The target is a BON domain protein from Pirellulaceae.

Target sequence: MALGNRIPDKTLLKNVQSRLSKKCSSSPKVSGDVRSGEVTLNGTIKNEVERKQILRAVSSVEGISRVIDRIKVEVRPKTA

Starting nanobody, numbered sequentially along the chain: QWQLVESGGGLVQAGGSLRLSCTASGRITNVYGAGWYRQTAGNEREWVAFIDKDGDIDYADSVKGRFTISRDNAKNTVYLQMNSLKPEDTAVYYCARVLKIPDSNILERYWGQGTPVTVSS

Predicted starting complex, target first:
């Protein structure tokens, strides 16, 4: 099928960024990079509740075939 | 080889209700979540609703308050209850499952065949 079969990576990226901004505003250090319909999530989170929210939001975006989770939990600075 | 089968579509008058079902025909494991999407001719597929493995749910703004996603894990089935239907809801509805690839950080989405829904005025 030639029509409606593929969403451009730039459009997918815009949609991913919008979904993260709308649904995951508490996780500002996470970003997605889109290549060939696949999203790689990078950055840091405070806890696994944030990971859950991010993965749910991104997994729902139309046109994405895979989500690669490279998010890391933030390591607390050594201050004391 | 498993596959997703949607059912429950059809023709309904505006204001009416339909319940769509999406059943996996075989054993699937590592299910991260499931969703419903819809597509009208000449347009990109639009997200409608998503439910994750823990039961947390999100809806597109256009369907909030009218549609309810749910699941029955024993029947390996995900549902979309569509109430207060409008002609604008006319589309082919697709279900999807998101699975976590074993021993990886990868989530992969798999689609059903689609079930048409027509809402007449």
């Amino acid at each position: 099928m030639a029509l409606g079969n593929r969403i451009p990576d730039k459009t997918l990226l815009k949609n991913v960024q919008s979904r993260l901004s709308k649904k995951c505003s508490s996780s500002p250090k996470v970003s997605g990079d889109v290549r060939s319909g696949e999203v790689t999530l990078n950055g840091t989170i405070k806890n696994e509740v944030e990971r859950k929210q991010i993965l749910r939001a991104v997994s729902s975006v139309e046109g994405i075939s895979r989500v690669i989770d490279r998010i890391k939990v933030e390591v607390r600075p050594k201050t004391a | 080889q498993w596959q997703l089968v949607e059912s429950g579509g059809g023709l309904v008058q505006a204001g009416g209700s339909l319940r769509l079902s999406c059943t996996a025909s075989g054993r699937i494991t590592n299910v991260y979540g499931a969703g419903w999407y819809r597509q009208t001719a000449g347009n990109e597929r639009e997200w409608v609703a998503f439910i994750d493995k823990d039961g947390d749910i999100d809806y597109a703004d256009s369907v909030k308050g009218r549609f309810t996603i749910s699941r029955d894990n024993a029947k390996n089935t995900v549902y979309l209850q569509m109430n207060s239907l409008k002609p604008e809801d006319t589309a082919v509805y697709y279900c999807a499952r998101v699975l976590k690839i074993p021993d990886s950080n990868i989530l992969e989405r798999y689609w059903g065949q689609g079930t048409p829904v027509t809402v007449s005025s």

All structures and outcomes described here come from computation, and none was measured in an experiment.

Round 1 puts F50L, D56N and D58S into the binder's CDR2, and the modelled interface deteriorates sharply. In the parent, Phe50 rests against the target's Arg56, Ser59 and Ser60. Binder Asp56 and Asp58 form salt bridges with that arginine, and Asp56 also pairs with target Lys52. The variant has no reliable placement, plausibly because it strips both negative charge and an aromatic ring from a surface facing a basic helix.

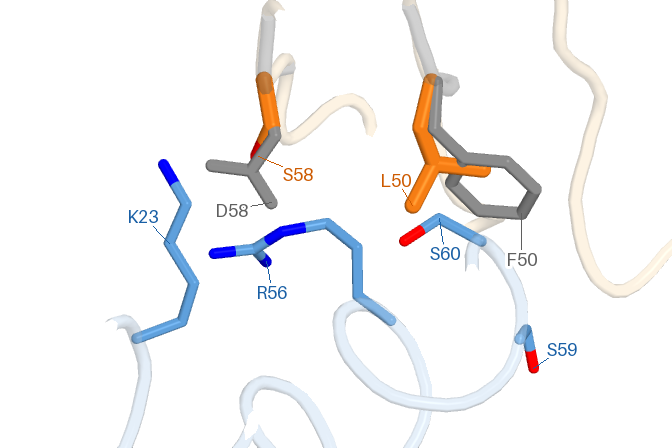
F50L and D58S overlaid on the parent's pose, with old side chains gray, new ones orange and target Lys23, Arg56, Ser59 and Ser60 blue. Throughout, dashed lines are the polar contacts of just the one model drawn; the text follows the consensus of the predictions, so the two can differ.

Round 2, I106V with R109I in CDR3, is computed to be unfavorable. Binder Val106 still touches target Arg66 but loses Ile68. Binder Ile109 keeps the main-chain hydrogen bond to target Ser65, while trading arginine's bonds to the backbone of Ser59, Val61 and Ile64 for packing against Ser59. In this parent, the new packing may not repay those losses.

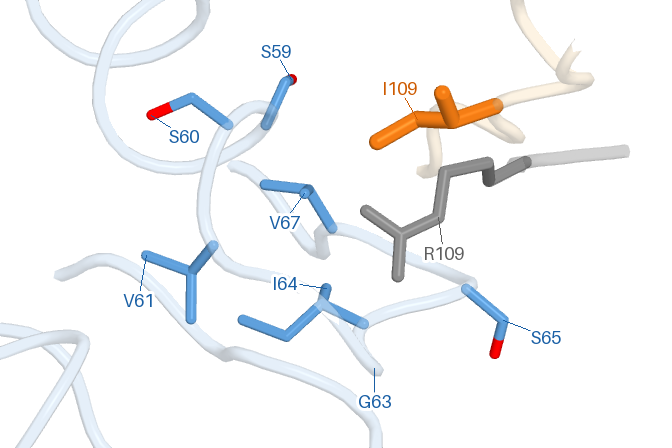
R109I beside target Ser59, Val61, Ile64 and Ser65.

With V98T and N105G in round 3, the modelled interface deteriorates greatly. The parent's Val98 meets target Ser59, and its Asn105 lies against target Asp69 and hydrogen bonds to its backbone. No dependable complex emerges for the variant. Threonine adds polarity at a packing site and glycine loosens the loop, so either could be responsible.

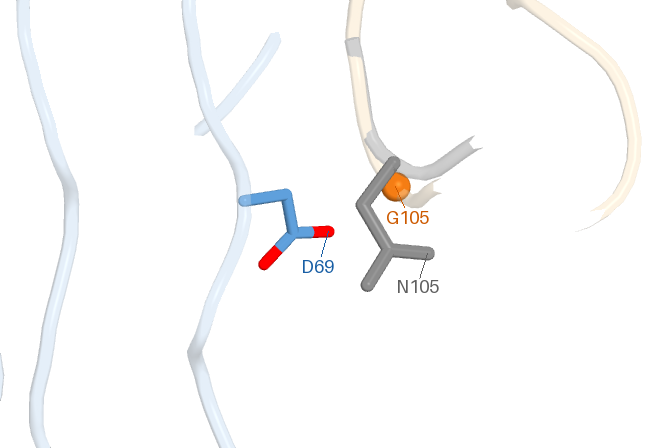
N105G next to target Asp69.

Round 4 combines Y32I, L99D and I106V and is computed to be strongly unfavorable. Tyr32, in the binder's CDR1, had covered target Leu55 and bonded to the backbone of Arg56, a bond that an isoleucine side chain cannot make. Binder Leu99 had no lasting target contact, so a charge there might act through loop shape. The variant's position is too uncertain to reveal new contacts.

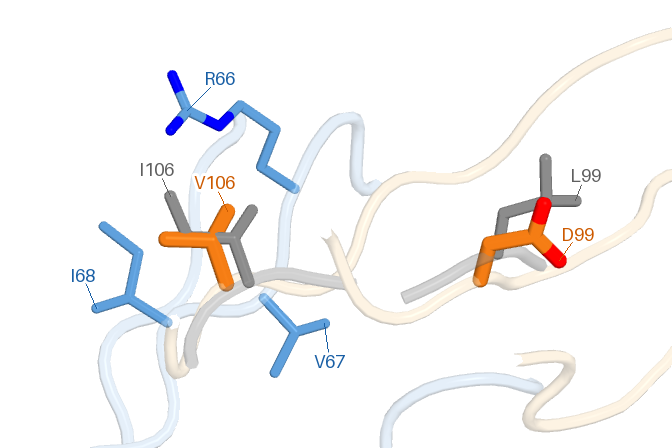
I106V and L99D, with target Arg66, Val67 and Ile68.

I101A and I106T follow in round 5, where the modelled interface again deteriorates severely. The parent's Ile106 sits against Arg66 and Ile68 on a target strand, whereas its Ile101 has no consistent partner. Losing hydrophobic bulk could disturb either the interface or CDR3 itself, and without a trustworthy pose the two cannot be told apart.

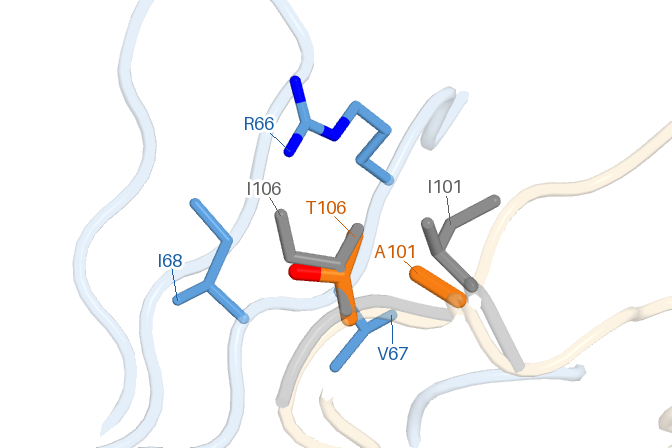
I106T and I101A, with target Arg66, Val67 and Ile68.

Round 6 pairs Y32I with I101A, a combination computed to be highly unfavorable. The binder gives up the tyrosine that met target Leu55 and Arg56, and it cannot be placed with confidence. Both mutations have appeared in earlier large setbacks, but never alone, so the blame remains unsettled.

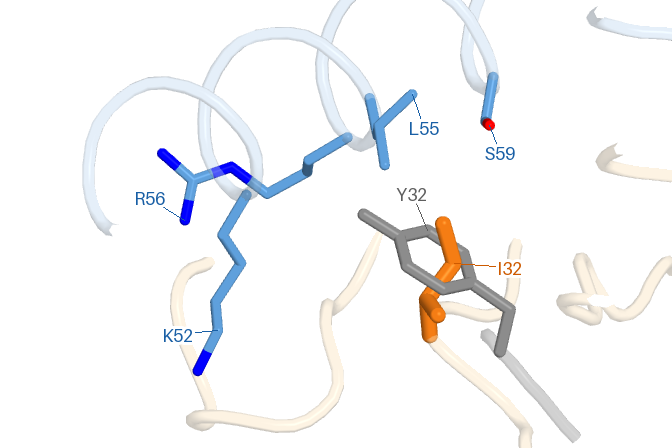
Y32I near target Lys52, Leu55, Arg56 and Ser59.

Round 7 introduces D52W and L107I, and the modelled interface improves. Binder Asp52 had a salt bridge with target Arg56. Trp52 instead lies against both Lys52 and Arg56, whose long side chains offer a good surface for a broad ring. Binder Ile107 preserves leucine's contact with target Leu55 and its backbone bond to Val67.

The pose also shifts. In the binder's framework, Gln39 and Arg45 gain polar contacts with target Glu62, and Glu44 pairs with target Arg19, while binder Trp47 and Phe50 leave target Ser60. The benefit could come from either side chain or from this rearrangement. The variant becomes the parent.

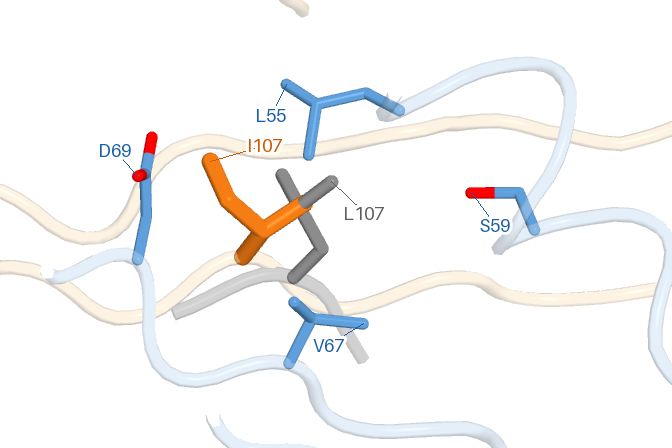
L107I among target Leu55, Ser59, Val67 and Asp69.

In round 8, W52R and I107V are computed to be very unfavorable. The ring that met target Lys52 and Arg56 becomes a positive charge they would probably repel, and the binder side chain reaching target Leu55 is shortened. These explanations rest on the parent's contacts, since the variant finds no convincing pose.

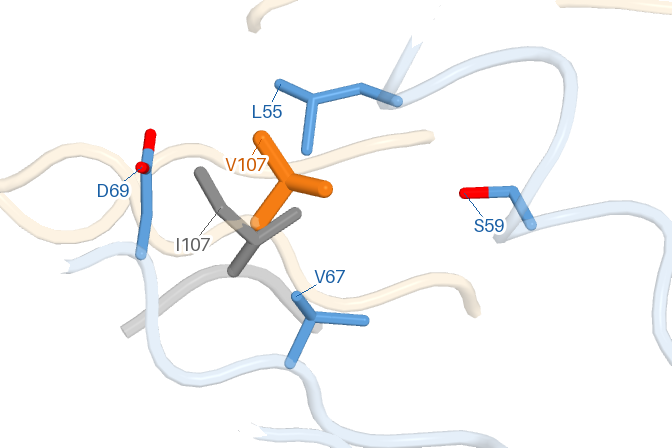
I107V overlaid on the parent's pose, with target Leu55, Ser59, Val67 and Asp69.

Round 9 tries N105T and I106M, and the modelled interface deteriorates. Binder Thr105 retains the backbone bond and packing with target Asp69, while Met106 adds target Ile68 to the existing Arg66 contact. The contacts do not explain the decline.

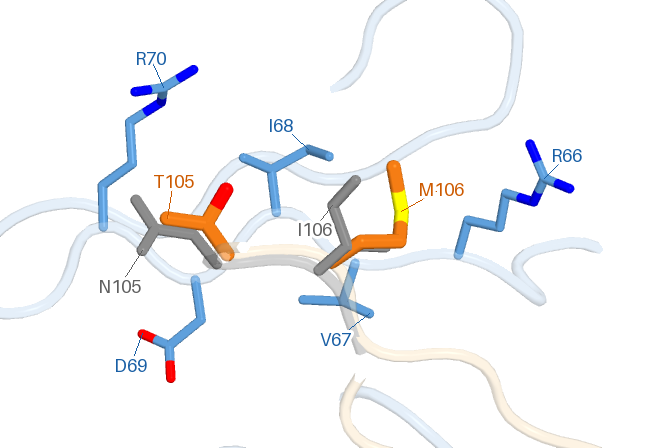
N105T and I106M along the target from Arg66 to Arg70.

I106Y and E108H, in round 10, are computed to be markedly unfavorable. Binder Tyr106 reaches target Ile68 as well as Arg66, but His108 merely touches the arginine with which glutamate had formed a salt bridge. Elsewhere, binder Arg109 gains a bond to the backbone of target Val61, and binder Gln39 loses its bond to Glu62. Bulky rings with no polar bond to Arg66 may suit this strand poorly.

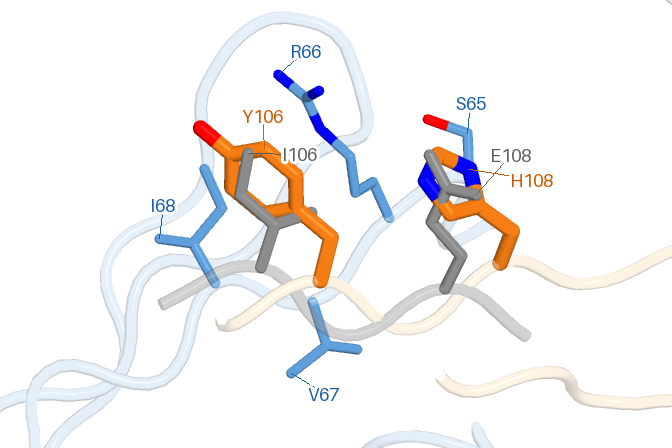
I106Y and E108H beside target Ser65, Arg66, Val67 and Ile68.

Round 11 brings Y32N, W52Q and D56Q, and the modelled interface deteriorates steeply. The parent has aromatic rings against target Leu55, Lys52 and Arg56, plus a salt bridge from its Asp56 to Lys52. Neutral amides supply neither broad surfaces nor charge, which may be why no credible pose remains.

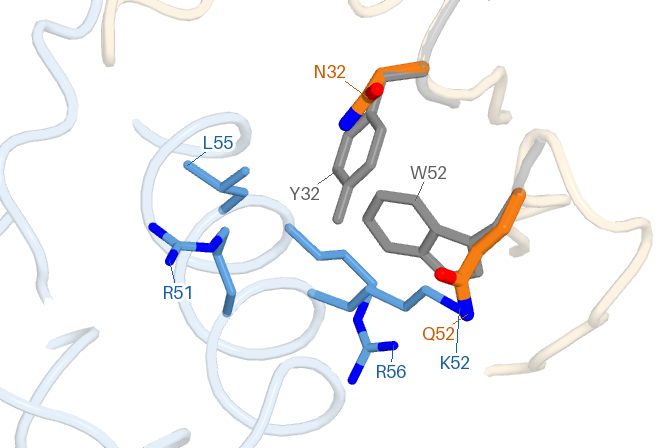
W52Q and Y32N overlaid on the parent's pose, with target Arg51, Lys52, Leu55 and Arg56.

With V98F and R109I in round 12, the modelled interface improves. Binder Val98 only grazed target Ser59, whereas Phe98 settles against both Leu55 and Ser59, apparently filling spare room beside the helix. Binder Ile109 gives up arginine's bonds to the backbone of target Ser59 and Ile64, but contacts Ser59 and Ser65 and keeps the main-chain bond to Ser65. The bond from binder Gln39 to target Glu62 disappears.

R109I was part of a loss in round 2, so either Phe98 outweighs it or isoleucine suits the new surroundings. Both mutations carry forward.

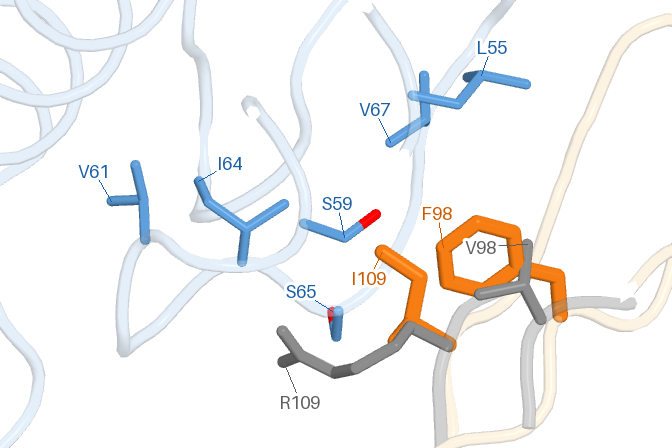
R109I and V98F with target Leu55, Ser59, Ile64 and Ser65.

Round 13, made of D54T, F98V and I106V, is computed to be unfavorable. Binder Thr54 only brushes target Lys52, where aspartate had a salt bridge. Returning to Val98 surrenders target Leu55 and most of the Ser59 contact. Binder Val106 now meets target Ile68 and binder Tyr37 picks up Ser59, but these gains seem too small to compensate.

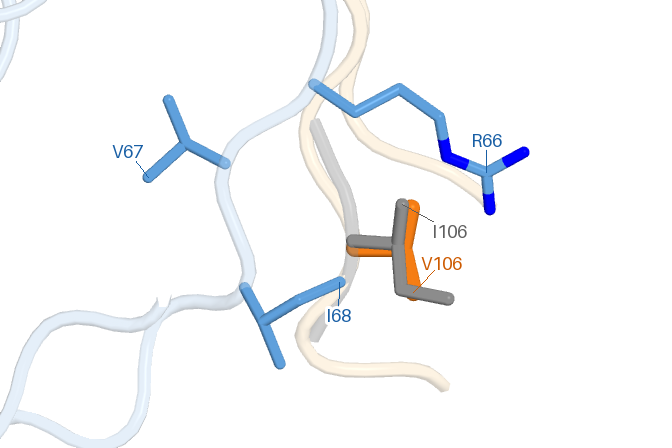
I106V facing target Arg66, Val67 and Ile68.

Round 14, made of G33A, I106V and E108Q, is computed to be favorable. Binder Gln108 replaces the salt bridge to target Arg66 with hydrogen bonds to that residue and to the backbone of Ser65, in keeping with an amide's ability to both donate and accept. Binder Val106 rests on Arg66, where isoleucine had only skimmed the strand. Like the glycine before it, binder Ala33 has no steady partner on the target. Their separate contributions are unknown, and all three pass into the parent.

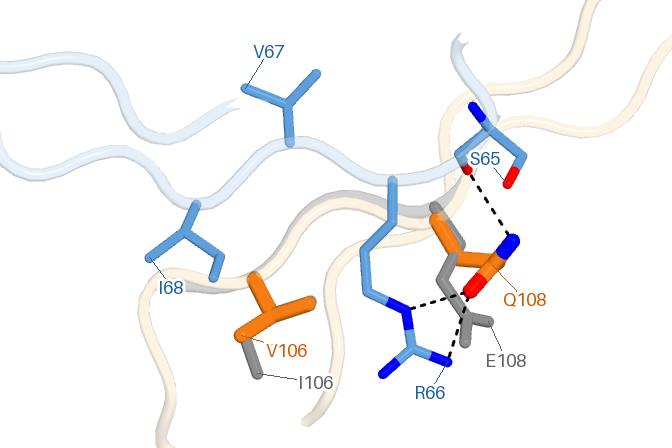
E108Q and I106V beside target Ser65, Arg66, Val67 and Ile68.

Under D54R, V106A and I109V in round 15, the modelled interface deteriorates substantially. Binder Arg54 loses the salt bridge to target Lys52 and brings positive charge toward a basic patch. Binder Ala106 still touches target Arg66, while Val109 keeps target Ser65 but falls short of Ser59. Binder Asp58 gains a salt bridge to Lys52 and loses packing with Arg56, and binder Ile101 reaches Arg66. Charge reversal and thinner packing are both plausible causes.

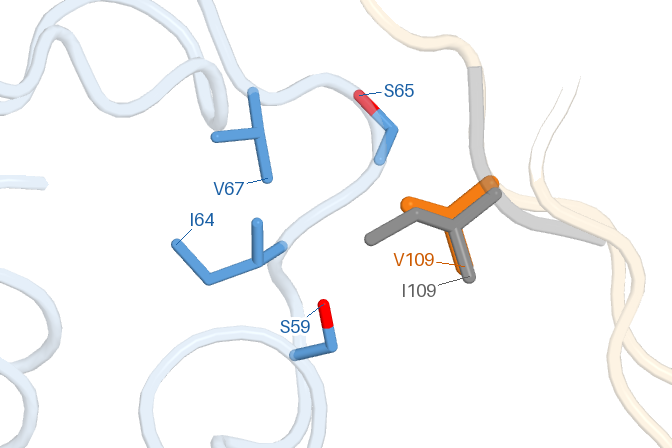
I109V near target Ser59, Ile64, Ser65 and Val67.

N105F and V106T leave the modelled interface essentially unchanged in round 16. Binder Phe105 moves its packing from target Asp69 to Arg70 while preserving the main-chain bond to Asp69. Thr106, similar in shape to valine, maintains the contact with target Arg66. The parent stays.

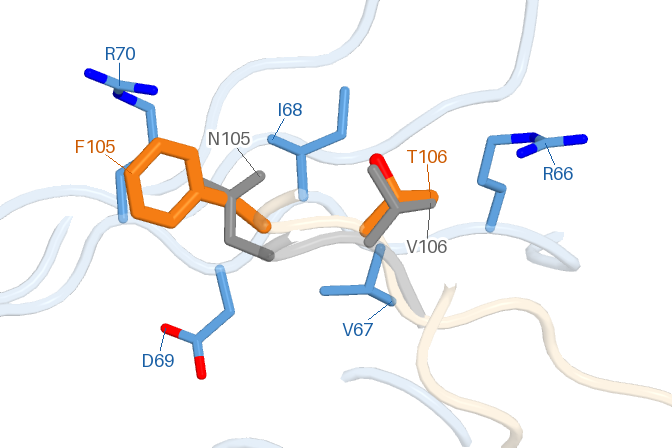
N105F and V106T along the target from Arg66 to Arg70.

Round 17 tests N105D and V106I, which are computed to be about neutral. Binder Asp105 keeps the backbone pairing with target Asp69 and adds a salt bridge to Arg70, and Ile106 touches target Arg66 as valine did. The new charge pair may only repay the cost of shedding water. Neither mutation is kept.

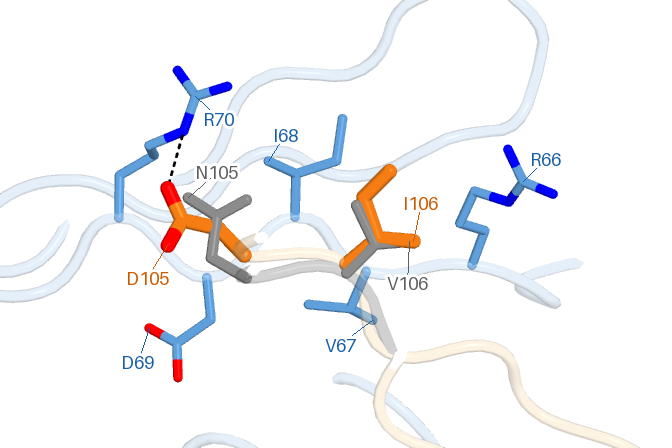
N105D and V106I with target Arg66, Ile68, Asp69 and Arg70.

In round 18, D56S and N105W make little difference to the modelled interface. Binder Ser56 holds target Lys52 through a hydrogen bond in place of a salt bridge. Trp105 spreads over target Asp69 and Arg70 with the main-chain bond intact, suggesting that the backbone matters more here than the side chain. The parent is retained.

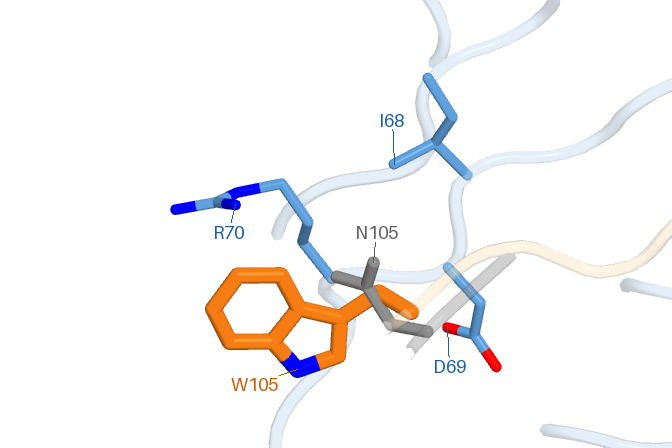
N105W beside target Ile68, Asp69 and Arg70.

The best design is therefore the one from round 14, carrying G33A, D52W, V98F, I106V, L107I, E108Q and R109I. Its interface is confidently predicted and is computed to be far more favorable than the starting one.

Final sequence: QWQLVESGGGLVQAGGSLRLSCTASGRITNVYAAGWYRQTAGNEREWVAFIWKDGDIDYADSVKGRFTISRDNAKNTVYLQMNSLKPEDTAVYYCARFLKIPDSNVIQIYWGQGTPVTVSS

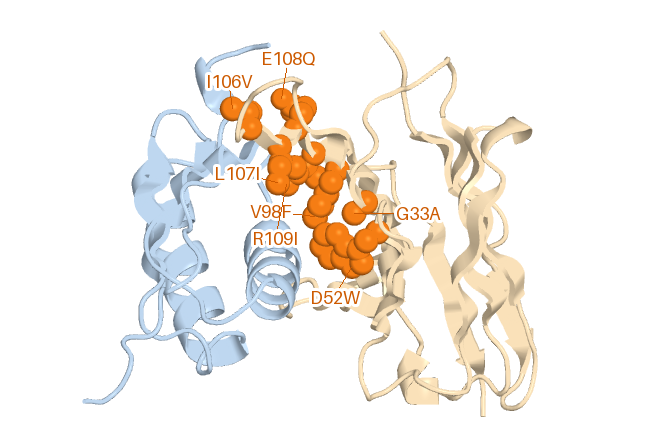
The whole final complex, with the target pale blue, the binder pale orange and side chains that differ from the start as orange spheres.

Against the target's helix, the predictions favor aromatic surfaces bordered by acids. The binder's Trp47, Phe50 and Trp52 meet target Arg56, while its Tyr32, Trp52, Phe98 and Ile107 gather around target Leu55. Binder Asp54, Asp56 and Asp58 complement target Lys52 and Arg56, although serine at binder position 56 appears tolerable alongside Trp105. In the framework, Glu44 pairs with target Arg19 and Lys22.

Along the target's strand, they favor backbone pairing from binder positions 105, 107 and 109 to target Asp69, Val67 and Ser65. The preferred combination has a compact branched residue at 106, isoleucines at 107 and 109, and a hydrogen-bonding glutamine at 108. Position 105 accepts aromatic or acidic side chains, though variants with glycine or threonine there fare worse.

The predictions argue against combinations that put positive charge at binder positions 52 or 54, remove the aromatic rings facing the helix, or place rings at both 106 and 108. Because every mutation came with others, these preferences may depend on context: I106V and R109I are unfavorable together in the starting nanobody, yet both belong to the best design.